Design review of an antibody Fv against TusB

The binder covered a patch of TusB, a sulfurtransferase complex subunit from Nitrospirota, where a loop ran into a short strand and then a helix. This surface mixed acidic and hydrophobic side chains with nearby arginines and accessible backbone.

Target sequence: MKPILHIVKNTNDMQAIDIIKRQAMDNAYGVTVVFIHNIESLPSISNARICVLREAILDKTTSFNNTPEAELIDYTDMLNMVFSVESVTVW

Starting Fv: VH: QVQLVQSGAEVKKPGASVKVSCKASGYFTKHYAANWVRQAPGQGLEWMGDIYFEDGETQYDKKFQGRVTMTRDTSISTAYMELSRLRSDDTAVYYCARIPETVNLPSGMDVWGQGTTVTVSS VL: DIQMTQSPSFLSASVGDRVTITCRASQGISNYLAWYQQKPEKAPKRLIYAASRLASGVPSRFSGSGSGTEFTLTISSLQPEDFATYYCQQDYSGYITFGQGTKLEIK

Modelled complex:
């Protein structure tokens, strides 16, 4: 399984989300998505590990009642991921 | 993805100690609790305690308080569980499992190690 | 300590059956409940978290329900690979306890 990281700035980037969803359905890849900015809601992406930078949610009171499971991470965690995966795409 | 890889099987005599390691690999993060769970032959799952990997804060079940020590080494992404004054009823498979910090929902133990068999016999 | 009691302890069923396993907490635990599947000589695998949320990669025939003190794991149409032991687990207040397990065998 090839580890792949996507870093997403805008949760409304539907072209990015659609591409990531297609990659996540391919069993050859281990897909992780990190949302880094301006999180109002989280998209559901089947077969992907979803992470959120702590800074992305500090200043907002947002309901996540229908959100997928998402891990909280810091910049150090994200940097370690960047050096651990086979590819990184920033959107 | 995250994988937890544990150290190999151990055979010990009563009164000895055992130290089991649990190395995190893959997309490593530090914001999780490493939990230790054991399972005696033919028995259910028994929680022993946890350590929060980032700050090293520990919590032990009362049954093991005084005999168990949980530590971690952040430089090699490894958690440890040491059980002292072993007796025959400590014979079990010892699992590590992580509980990640999450945005809004309790996650349970989402990743488990393969288990380490510890046999205590005279 | 919060005690978790599963029922039944043992269940025999056929492929295609609808199976229900229950778990009762000795006090309210909100939705701080997970379900695990364990096959012989394997580590447990998470099926359900937060009482009712399906874990990634788990078939949709598995579902969880309940809150507070009463919780249910349902397998809507049993498959051959579903014969295993099932555990509930609470982590309300930071201390973790497991139910005693439910062994599901082929009839």
């Amino acid at each position: 399984m090839k580890p792949i990281l996507h870093i997403v700035k805008n949760t409304n980037d539907m072209q990015a989300i659609d591409i990531i969803k297609r990659q996540a359905m391919d069993n050859a890849y281990g897909v992780t998505v990190v949302f880094i900015h301006n999180i109002e809601s989280l998209p559901s992406i089947s077969n992907a590990r979803i992470c959120v930078l702590r800074e992305a949610i500090l200043d907002k009171t947002t309901s996540f009642n229908n959100t997928p499971e998402a891990e909280l991470i810091d910049y150090t965690d994200m940097l370690n991921m960047v050096f651990s995966v086979e590819s990184v795409t920033v959107w | 993805q995250v994988q937890l890889v544990q150290s190999g099987a151990e055979v010990k005599k009563p009164g000895a100690s055992v130290k089991v390691s649990c190395k995190a690999s893959g997309y490593f993060t530090k914001h999780y609790a490493a939990n230790w769970v054991r399972q005696a032959p033919g028995q259910g799952l028994e929680w022993m305690g946890d350590i929060y990997f980032e700050d090293g804060e520990t919590q032990y079940d009362k049954k093991f308080q005084g005999r168990v020590t949980m530590t971690r080494d952040t430089s090699i992404s490894t958690a440890y569980m040491e059980l002292s004054r072993l007796r025959s009823d400590d014979t079990a498979v010892y699992y590590c499992a992580r509980i990640p910090e999450t945005v809004n929902l309790p996650s349970g133990m989402d990743v488990w190690g393969q288990g380490t068999t510890v046999t205590v016999s005279s | 300590d919060i005690q978790m009691t599963q029922s039944p302890s043992f269940l025999s069923a056929s492929v295609g059956d609808r199976v229900t396993i229950t778990c009762r907490a000795s006090q309210g635990i909100s939705n701080y409940l997970a379900w695990y599947q364990q096959k012989p000589e394997k580590a447990p695998k998470r099926l359900i978290y937060a009482a009712s949320r399906l874990a990634s990669g788990v078939p949709s025939r598995f579902s969880g329900s309940g809150s507070g003190t009463e919780f249910t794991l349902t397998i809507s149409s049993l498959q051959p690979e579903d014969f295993a032991t099932y555990y509930c687990q609470q982590d309300y207040s930071g201390y973790i306890t497991f139910g005693q397990g439910t062994k599901l065998e082929i009839k």

Every structure and binding effect described here was computed, not measured. Binder residues are marked HC (heavy chain) or LC (light chain), and unmarked residues belong to TusB. Numbering is sequential along each chain. Each trial mutated the parent sequence, meaning the best design up to that point, and was compared with it.

1. HC H31→Y + HC E101→I + LC R53→N changed three loops. The histidine had packed against R54 and hydrogen-bonded to R54 and D74, the glutamate had paired with R54 and contacted L72, and the arginine had bonded to the backbone of N65 and T67. The variant was predicted to bind better and became the parent sequence. HC Y31 kept the histidine's contacts and added packing against L72, I73 and D74. HC I101 lost the salt bridge but retained its backbone bond to L72, LC N53 rested on T67, and HC N104 gained bonds to the backbone of N66 and P68. Broader packing may have outweighed the lost charge pair, though no mutation was isolated.

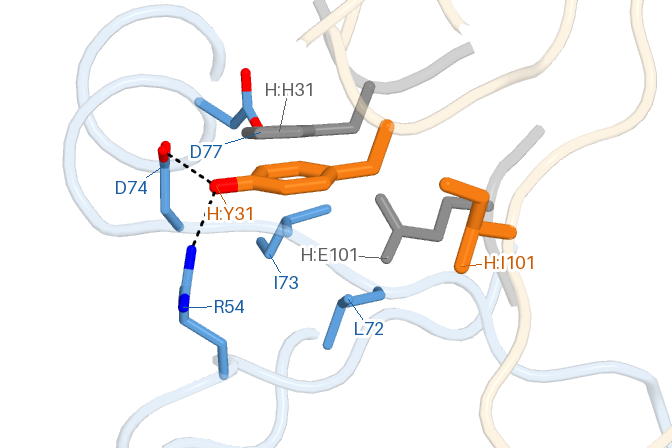
HC H31→Y + HC E101→I near R54, L72 and D74, with old side chains gray, new ones orange and target residues blue. Throughout, dashed lines are the polar contacts of just the one model drawn; the discussion ignores those that don't recur across predictions.

2. HC T102→I replaced a CDR-H3 threonine that lay against A70. The calculation strongly disfavored it, and it was dropped. No reliable pose emerged, so it could only be inferred that this site suited a small or polar side chain.

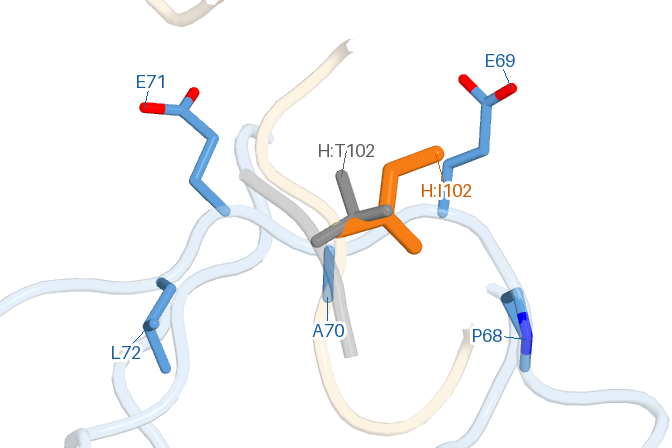
HC T102→I beside target residues P68 to L72.

3. HC K30→R + HC P100→N + LC Y49→F altered a lysine salt-bridged to D74 and D77, a proline against E71, and a framework tyrosine bonded to the E69 backbone. Predicted binding was far worse, and the parent sequence stayed. The binder could not be placed with confidence. Losing the proline's rigidity or the tyrosine's hydroxyl might have contributed.

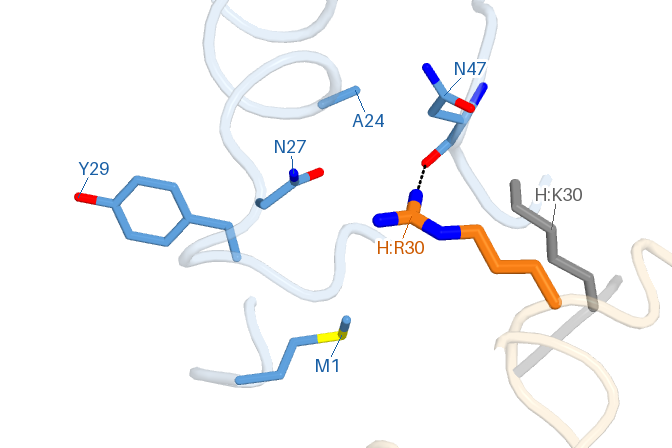
HC K30→R, with the old binder overlaid on the new pose, near M1, A24, N27, Y29 and N47.

4. LC N53→Y put an aromatic ring in CDR-L2 where asparagine had touched T67. It was predicted to bind worse and was not kept. The tyrosine found no lasting contact, while HC N104 traded its bond to the N66 backbone for one to T67 and stopped packing against A70. The ring probably fitted this edge of the loop poorly.

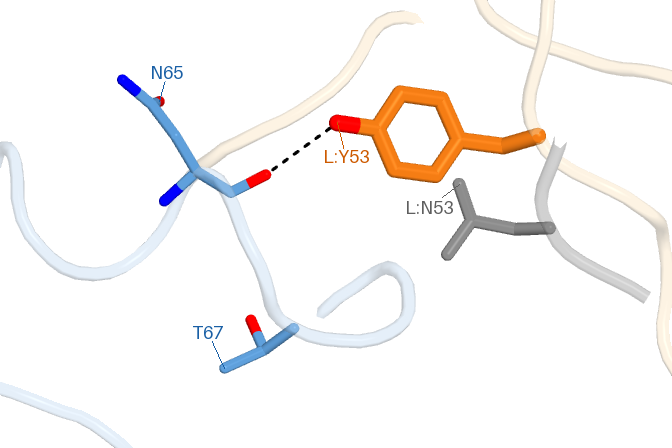
LC N53→Y near N65 and T67.

5. HC L105→F enlarged a CDR-H3 residue that rested on T67. This was heavily disfavored, leaving the parent sequence in place. The model gave no dependable complex; a rigid ring may have been too bulky beside the target loop.

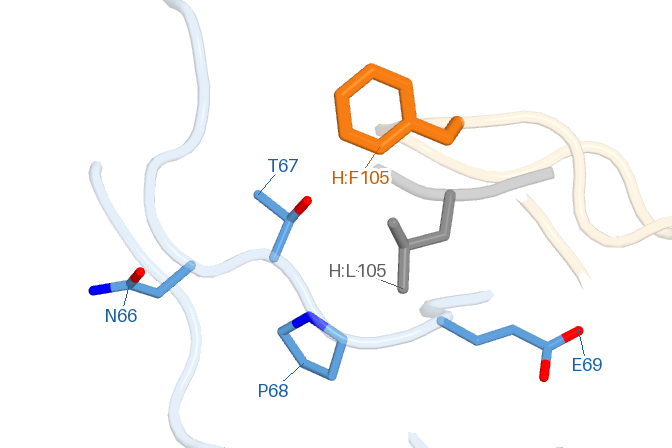
HC L105→F alongside target residues N66 to E69.

6. HC N104→D introduced a charge at a residue that had packed against F64, E69 and A70 and bonded to the backbone of N66, P68 and A70. The variant was predicted to bind far worse and was discarded. Its pose was uncertain, but chemistry suggested a reason: an aspartate side chain cannot donate hydrogen bonds to backbone carbonyls, and E69 could repel it.

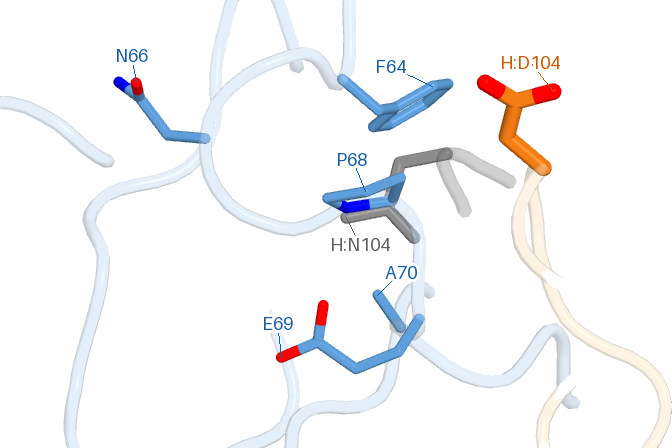
HC N104→D among F64, N66, P68, E69 and A70.

7. HC T102→L exchanged the threonine on A70 for leucine. The calculation disfavored it by a wide margin, and threonine stayed. Again there was no trustworthy pose. Isoleucine shares threonine's branching next to the backbone and leucine does not, so their common problem was more likely size or the missing hydroxyl.

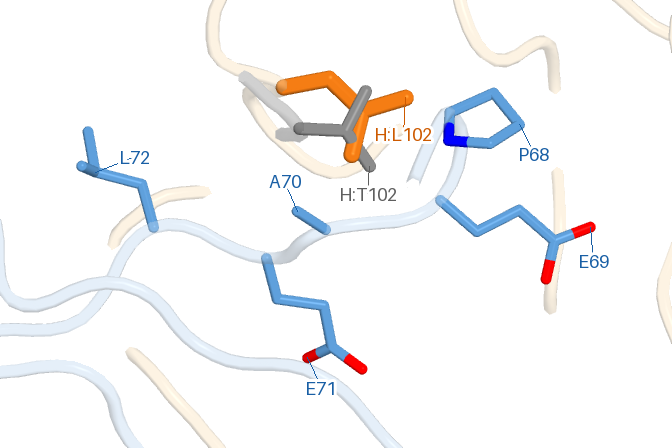
HC T102→L beside target residues P68 to L72.

8. HC Y31→V + HC V103→W + HC L105→F shrank the tyrosine that covered R54, L72, I73 and D74, enlarged the valine among V52, F64, A70 and L72, and replaced the leucine on T67. The set was predicted to bind far worse and was dropped. No clear binding mode appeared. HC L105→F had been very costly alone, so little could be learned about the other mutations.

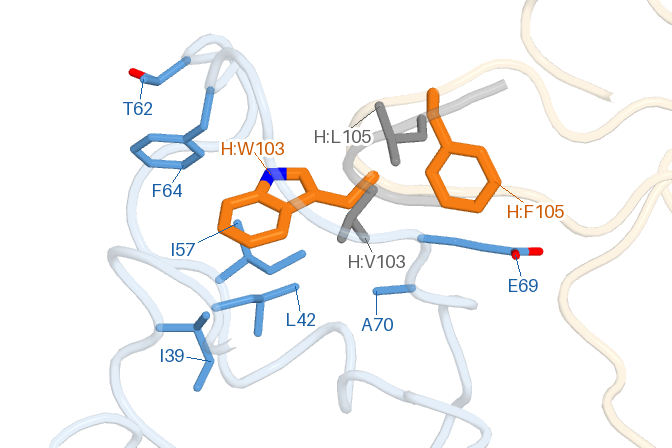
HC V103→W + HC L105→F near L42, I57, F64, E69 and A70.

9. HC P100→K placed a positive charge where proline had lain against E71. It was strongly disfavored, and proline was retained. Despite the nearby acids, the model found no convincing pose. The proline may have mattered more for shaping CDR-H3 than a possible salt bridge could repay.

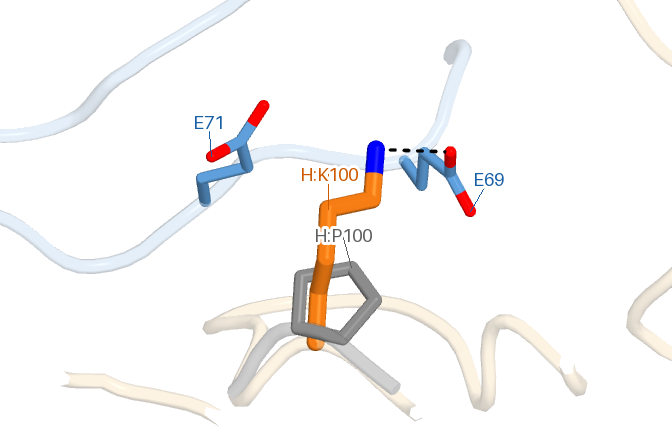
HC P100→K near E69 and E71.

10. HC Y31→H + HC I101→E + HC L105→V restored two starting residues and shortened the leucine on T67. The tyrosine had spanned R54 and L72 to D74, and the isoleucine had contacted L72. Predicted binding was worse, so the parent sequence stood. The R54 salt bridge returned and HC H31 added a bond to D77, but its packing shrank to R54. HC V105 only grazed T67, and HC N104 lost its bonds to N66 and P68. The added polar contacts apparently did not cover those losses.

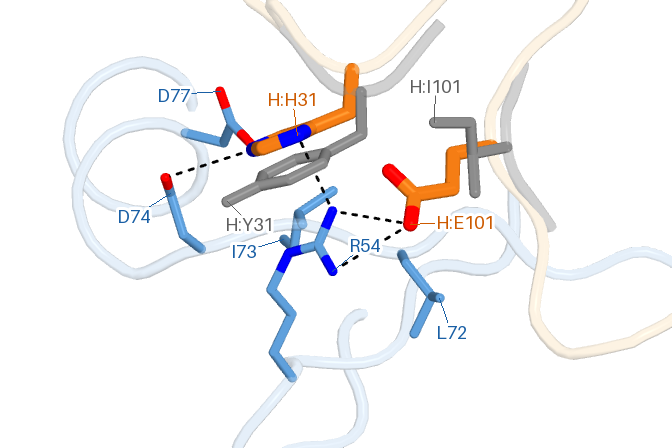
HC Y31→H + HC I101→E near R54, L72, D74 and D77.

11. HC R98→K + HC T102→E + HC S107→F changed an arginine paired with E71 and close to R49, the threonine on A70, and a serine brushing E69. The calculation disfavored the combination, which was not kept. The pose was unreliable. An extra acid facing an acidic stretch was one plausible cause, but the effects could not be separated.

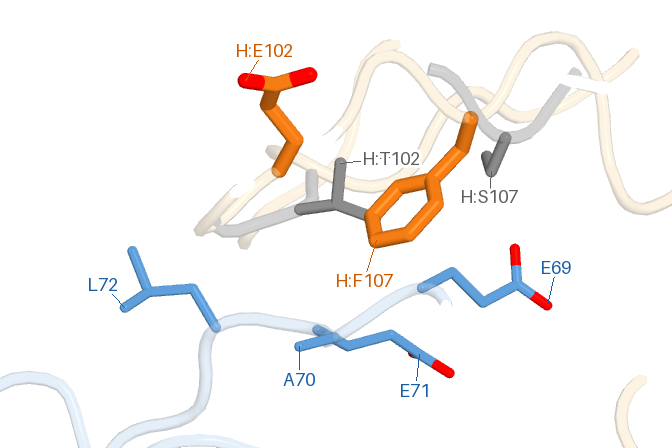
HC T102→E + HC S107→F beside target residues E69 to L72.

12. HC Y31→F + HC D55→N removed the hydroxyl from the tyrosine bonded to R54 and D74, and neutralized a CDR-H2 residue with no regular target contact. The variant was predicted to bind about equally well, and the parent sequence was retained. HC F31 lost the hydrogen bonds yet still covered L72, I73 and D74, while HC N55 remained out of contact. This suggested that the ring mattered more than its hydroxyl.

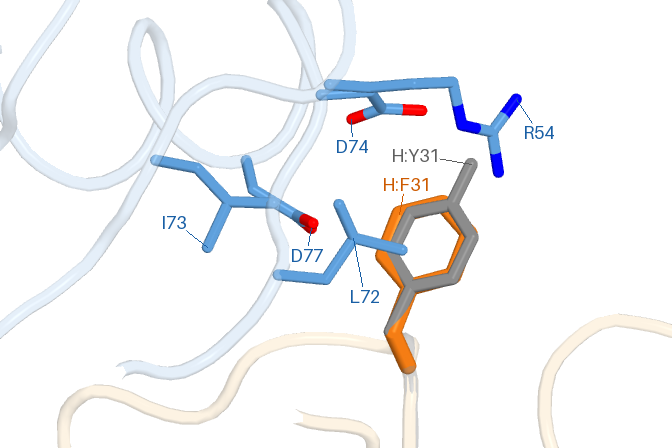
HC Y31→F near R54, L72, I73 and D74.

13. HC L105→V shortened the leucine on T67, this time alone. It was favored by the calculation and entered the parent sequence. The valine packed against N66 and E69, although HC N104 gave up its bond to N66 and its packing on A70. A compact side chain seemed to fit the loop better. The result also pointed to the paired reversions as the cause of the loss in trial 10.

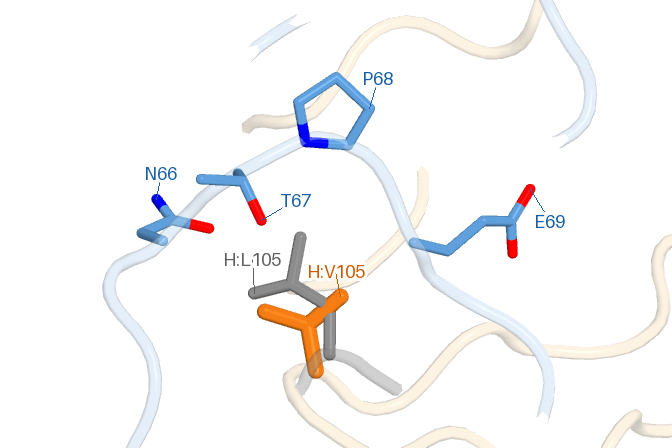
HC L105→V alongside target residues N66 to E69.

14. HC T29→E + HC R98→K + HC V105→I replaced a threonine that bonded to R49 and touched I73 and D77, the arginine paired with E71, and the valine on N66 and E69. The variant was predicted to bind far worse and was set aside. With no credible pose, contacts could not explain this. Repulsion from D77, poorer pairing with E71 and crowding at the loop were all possible.

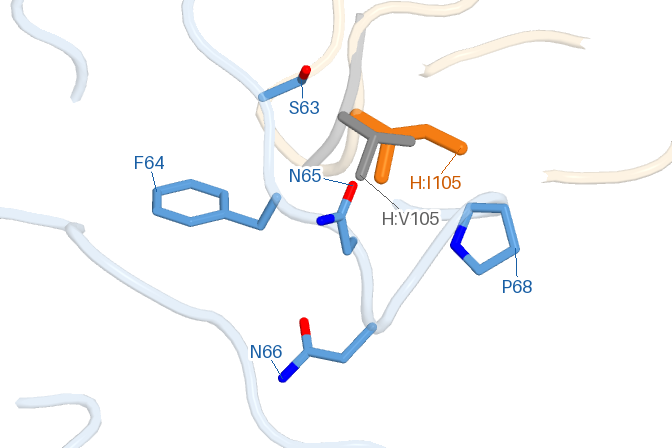
HC V105→I, with the old binder overlaid on the new pose, near S63, F64, N65, N66 and P68.

15. HC I99→E + HC D110→N changed an isoleucine with no stable target contact and an aspartate close to E69 and E71. The pair was predicted to bind better and was carried forward. HC E99 also made no steady contact, and HC N110 only skimmed those acids. HC S107 gained packing against E69, while HC V103 and HC N104 lost theirs against F64. Relief of charge repulsion was the likeliest explanation, although neither mutation was tested alone.

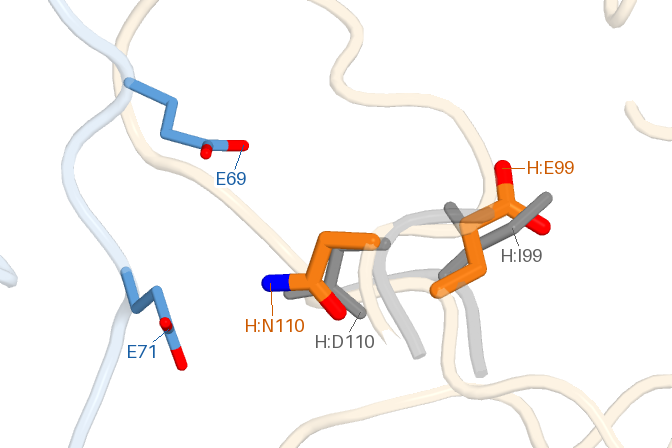
HC I99→E + HC D110→N with target residues E69 and E71.

16. HC K30→V + HC Y31→F + LC Y49→R replaced the lysine paired with D74 and D77, the tyrosine bonded to R54 and D74, and the tyrosine on E69. The calculation strongly disfavored them, and none was kept. HC V30 scarcely reached D77, HC F31 stayed packed, and LC R49 lay against E69 but bonded to the T67 backbone. HC Y27 and HC T29 lost their bonds to the target's R49. Since phenylalanine had been tolerated in trial 12, the missing salt bridges were a leading suspect.

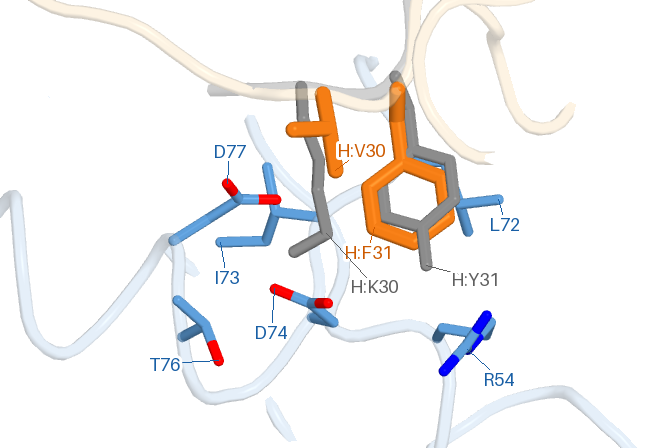
HC K30→V + HC Y31→F near R54, L72, D74 and D77.

17. HC T29→D + HC N104→L + HC S107→D altered the threonine contacting R49, I73 and D77, the asparagine bonded to the backbone of P68 and A70, and the serine on E69. Binding was predicted to be much worse, and the parent sequence was unchanged. No well-defined complex resulted. New acids near D77 and E69, or the loss of the amide, could have been responsible.

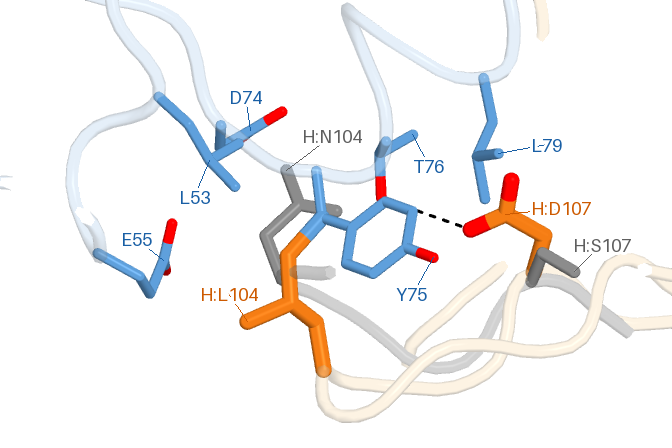
HC N104→L + HC S107→D, with the old binder overlaid on the new pose, near L53, E55, D74, Y75, T76 and L79.

18. HC F28→S + HC V103→W + HC S107→Y changed a phenylalanine grazing D77, the valine nestled among V52, I57, A70 and L72, and the serine on E69. This set was heavily disfavored and was dropped. The tryptophan additionally reached L42 and F64, and HC Y107 bonded to the P68 backbone, but the pose shifted. HC Y27 moved from P3 and S84 toward D77 and N80, and HC T29 lost its bond to R49. Added bulk may have gained local contacts at the cost of CDR-H1's fit.

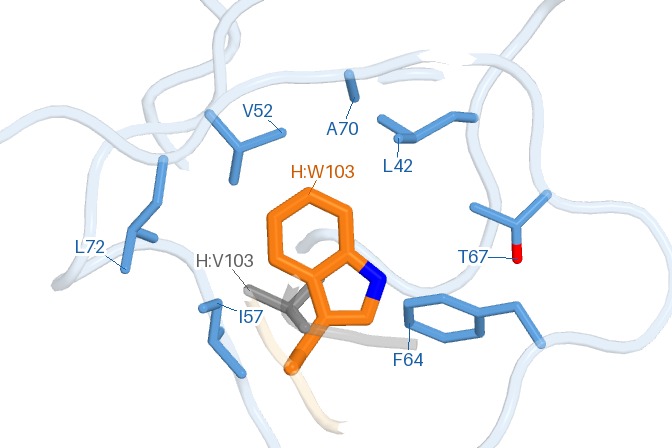
HC V103→W, with the old binder overlaid on the new pose, among L42, V52, I57, F64, A70 and L72.

The best design came from trial 15 and carried HC H31→Y + HC I99→E + HC E101→I + HC L105→V + HC D110→N + LC R53→N. It was predicted to bind far better than the starting Fv, with a confidently modelled interface.

Final Fv: VH: QVQLVQSGAEVKKPGASVKVSCKASGYFTKYYAANWVRQAPGQGLEWMGDIYFEDGETQYDKKFQGRVTMTRDTSISTAYMELSRLRSDDTAVYYCAREPITVNVPSGMNVWGQGTTVTVSS VL: DIQMTQSPSFLSASVGDRVTITCRASQGISNYLAWYQQKPEKAPKRLIYAASNLASGVPSRFSGSGSGTEFTLTISSLQPEDFATYYCQQDYSGYITFGQGTKLEIK

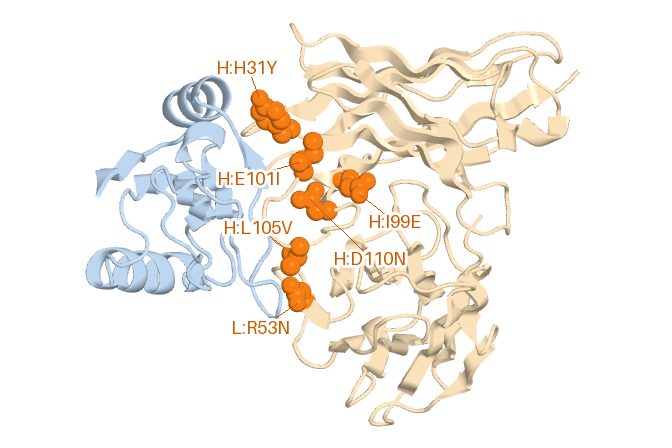
The whole final complex, with TusB pale blue, the binder pale orange and side chains that differ from the start as orange spheres.

Overall, the predictions favored a CDR-H3 that followed the target's loop and strand closely. HC I101 and HC V103 made backbone hydrogen bonds with L72 and A70, and the valine sat in a hydrophobic patch. Around them, the preferred residues were proline at HC 100, a small threonine at HC 102, a neutral amide at HC 104 and a compact valine at HC 105. In CDR-H1, an aromatic ring at HC 31 appeared to suit L72 to D74, while HC Y27 and HC T29 held R49.

The favored designs met the target's acids with positive or neutral partners: HC K30 at D74 and D77, HC R98 at E71, and LC R46 and LC Y49 at E69, with HC N110 nearby in the best one. Support for these came from modelled contacts and combined mutations only. The calculation argued most directly against larger side chains at HC 102, rings at HC 105 or LC 53, lysine at HC 100 and aspartate at HC 104. Less directly, it disfavored tryptophan at HC 103 and new acids facing the stretch from E69 to D77.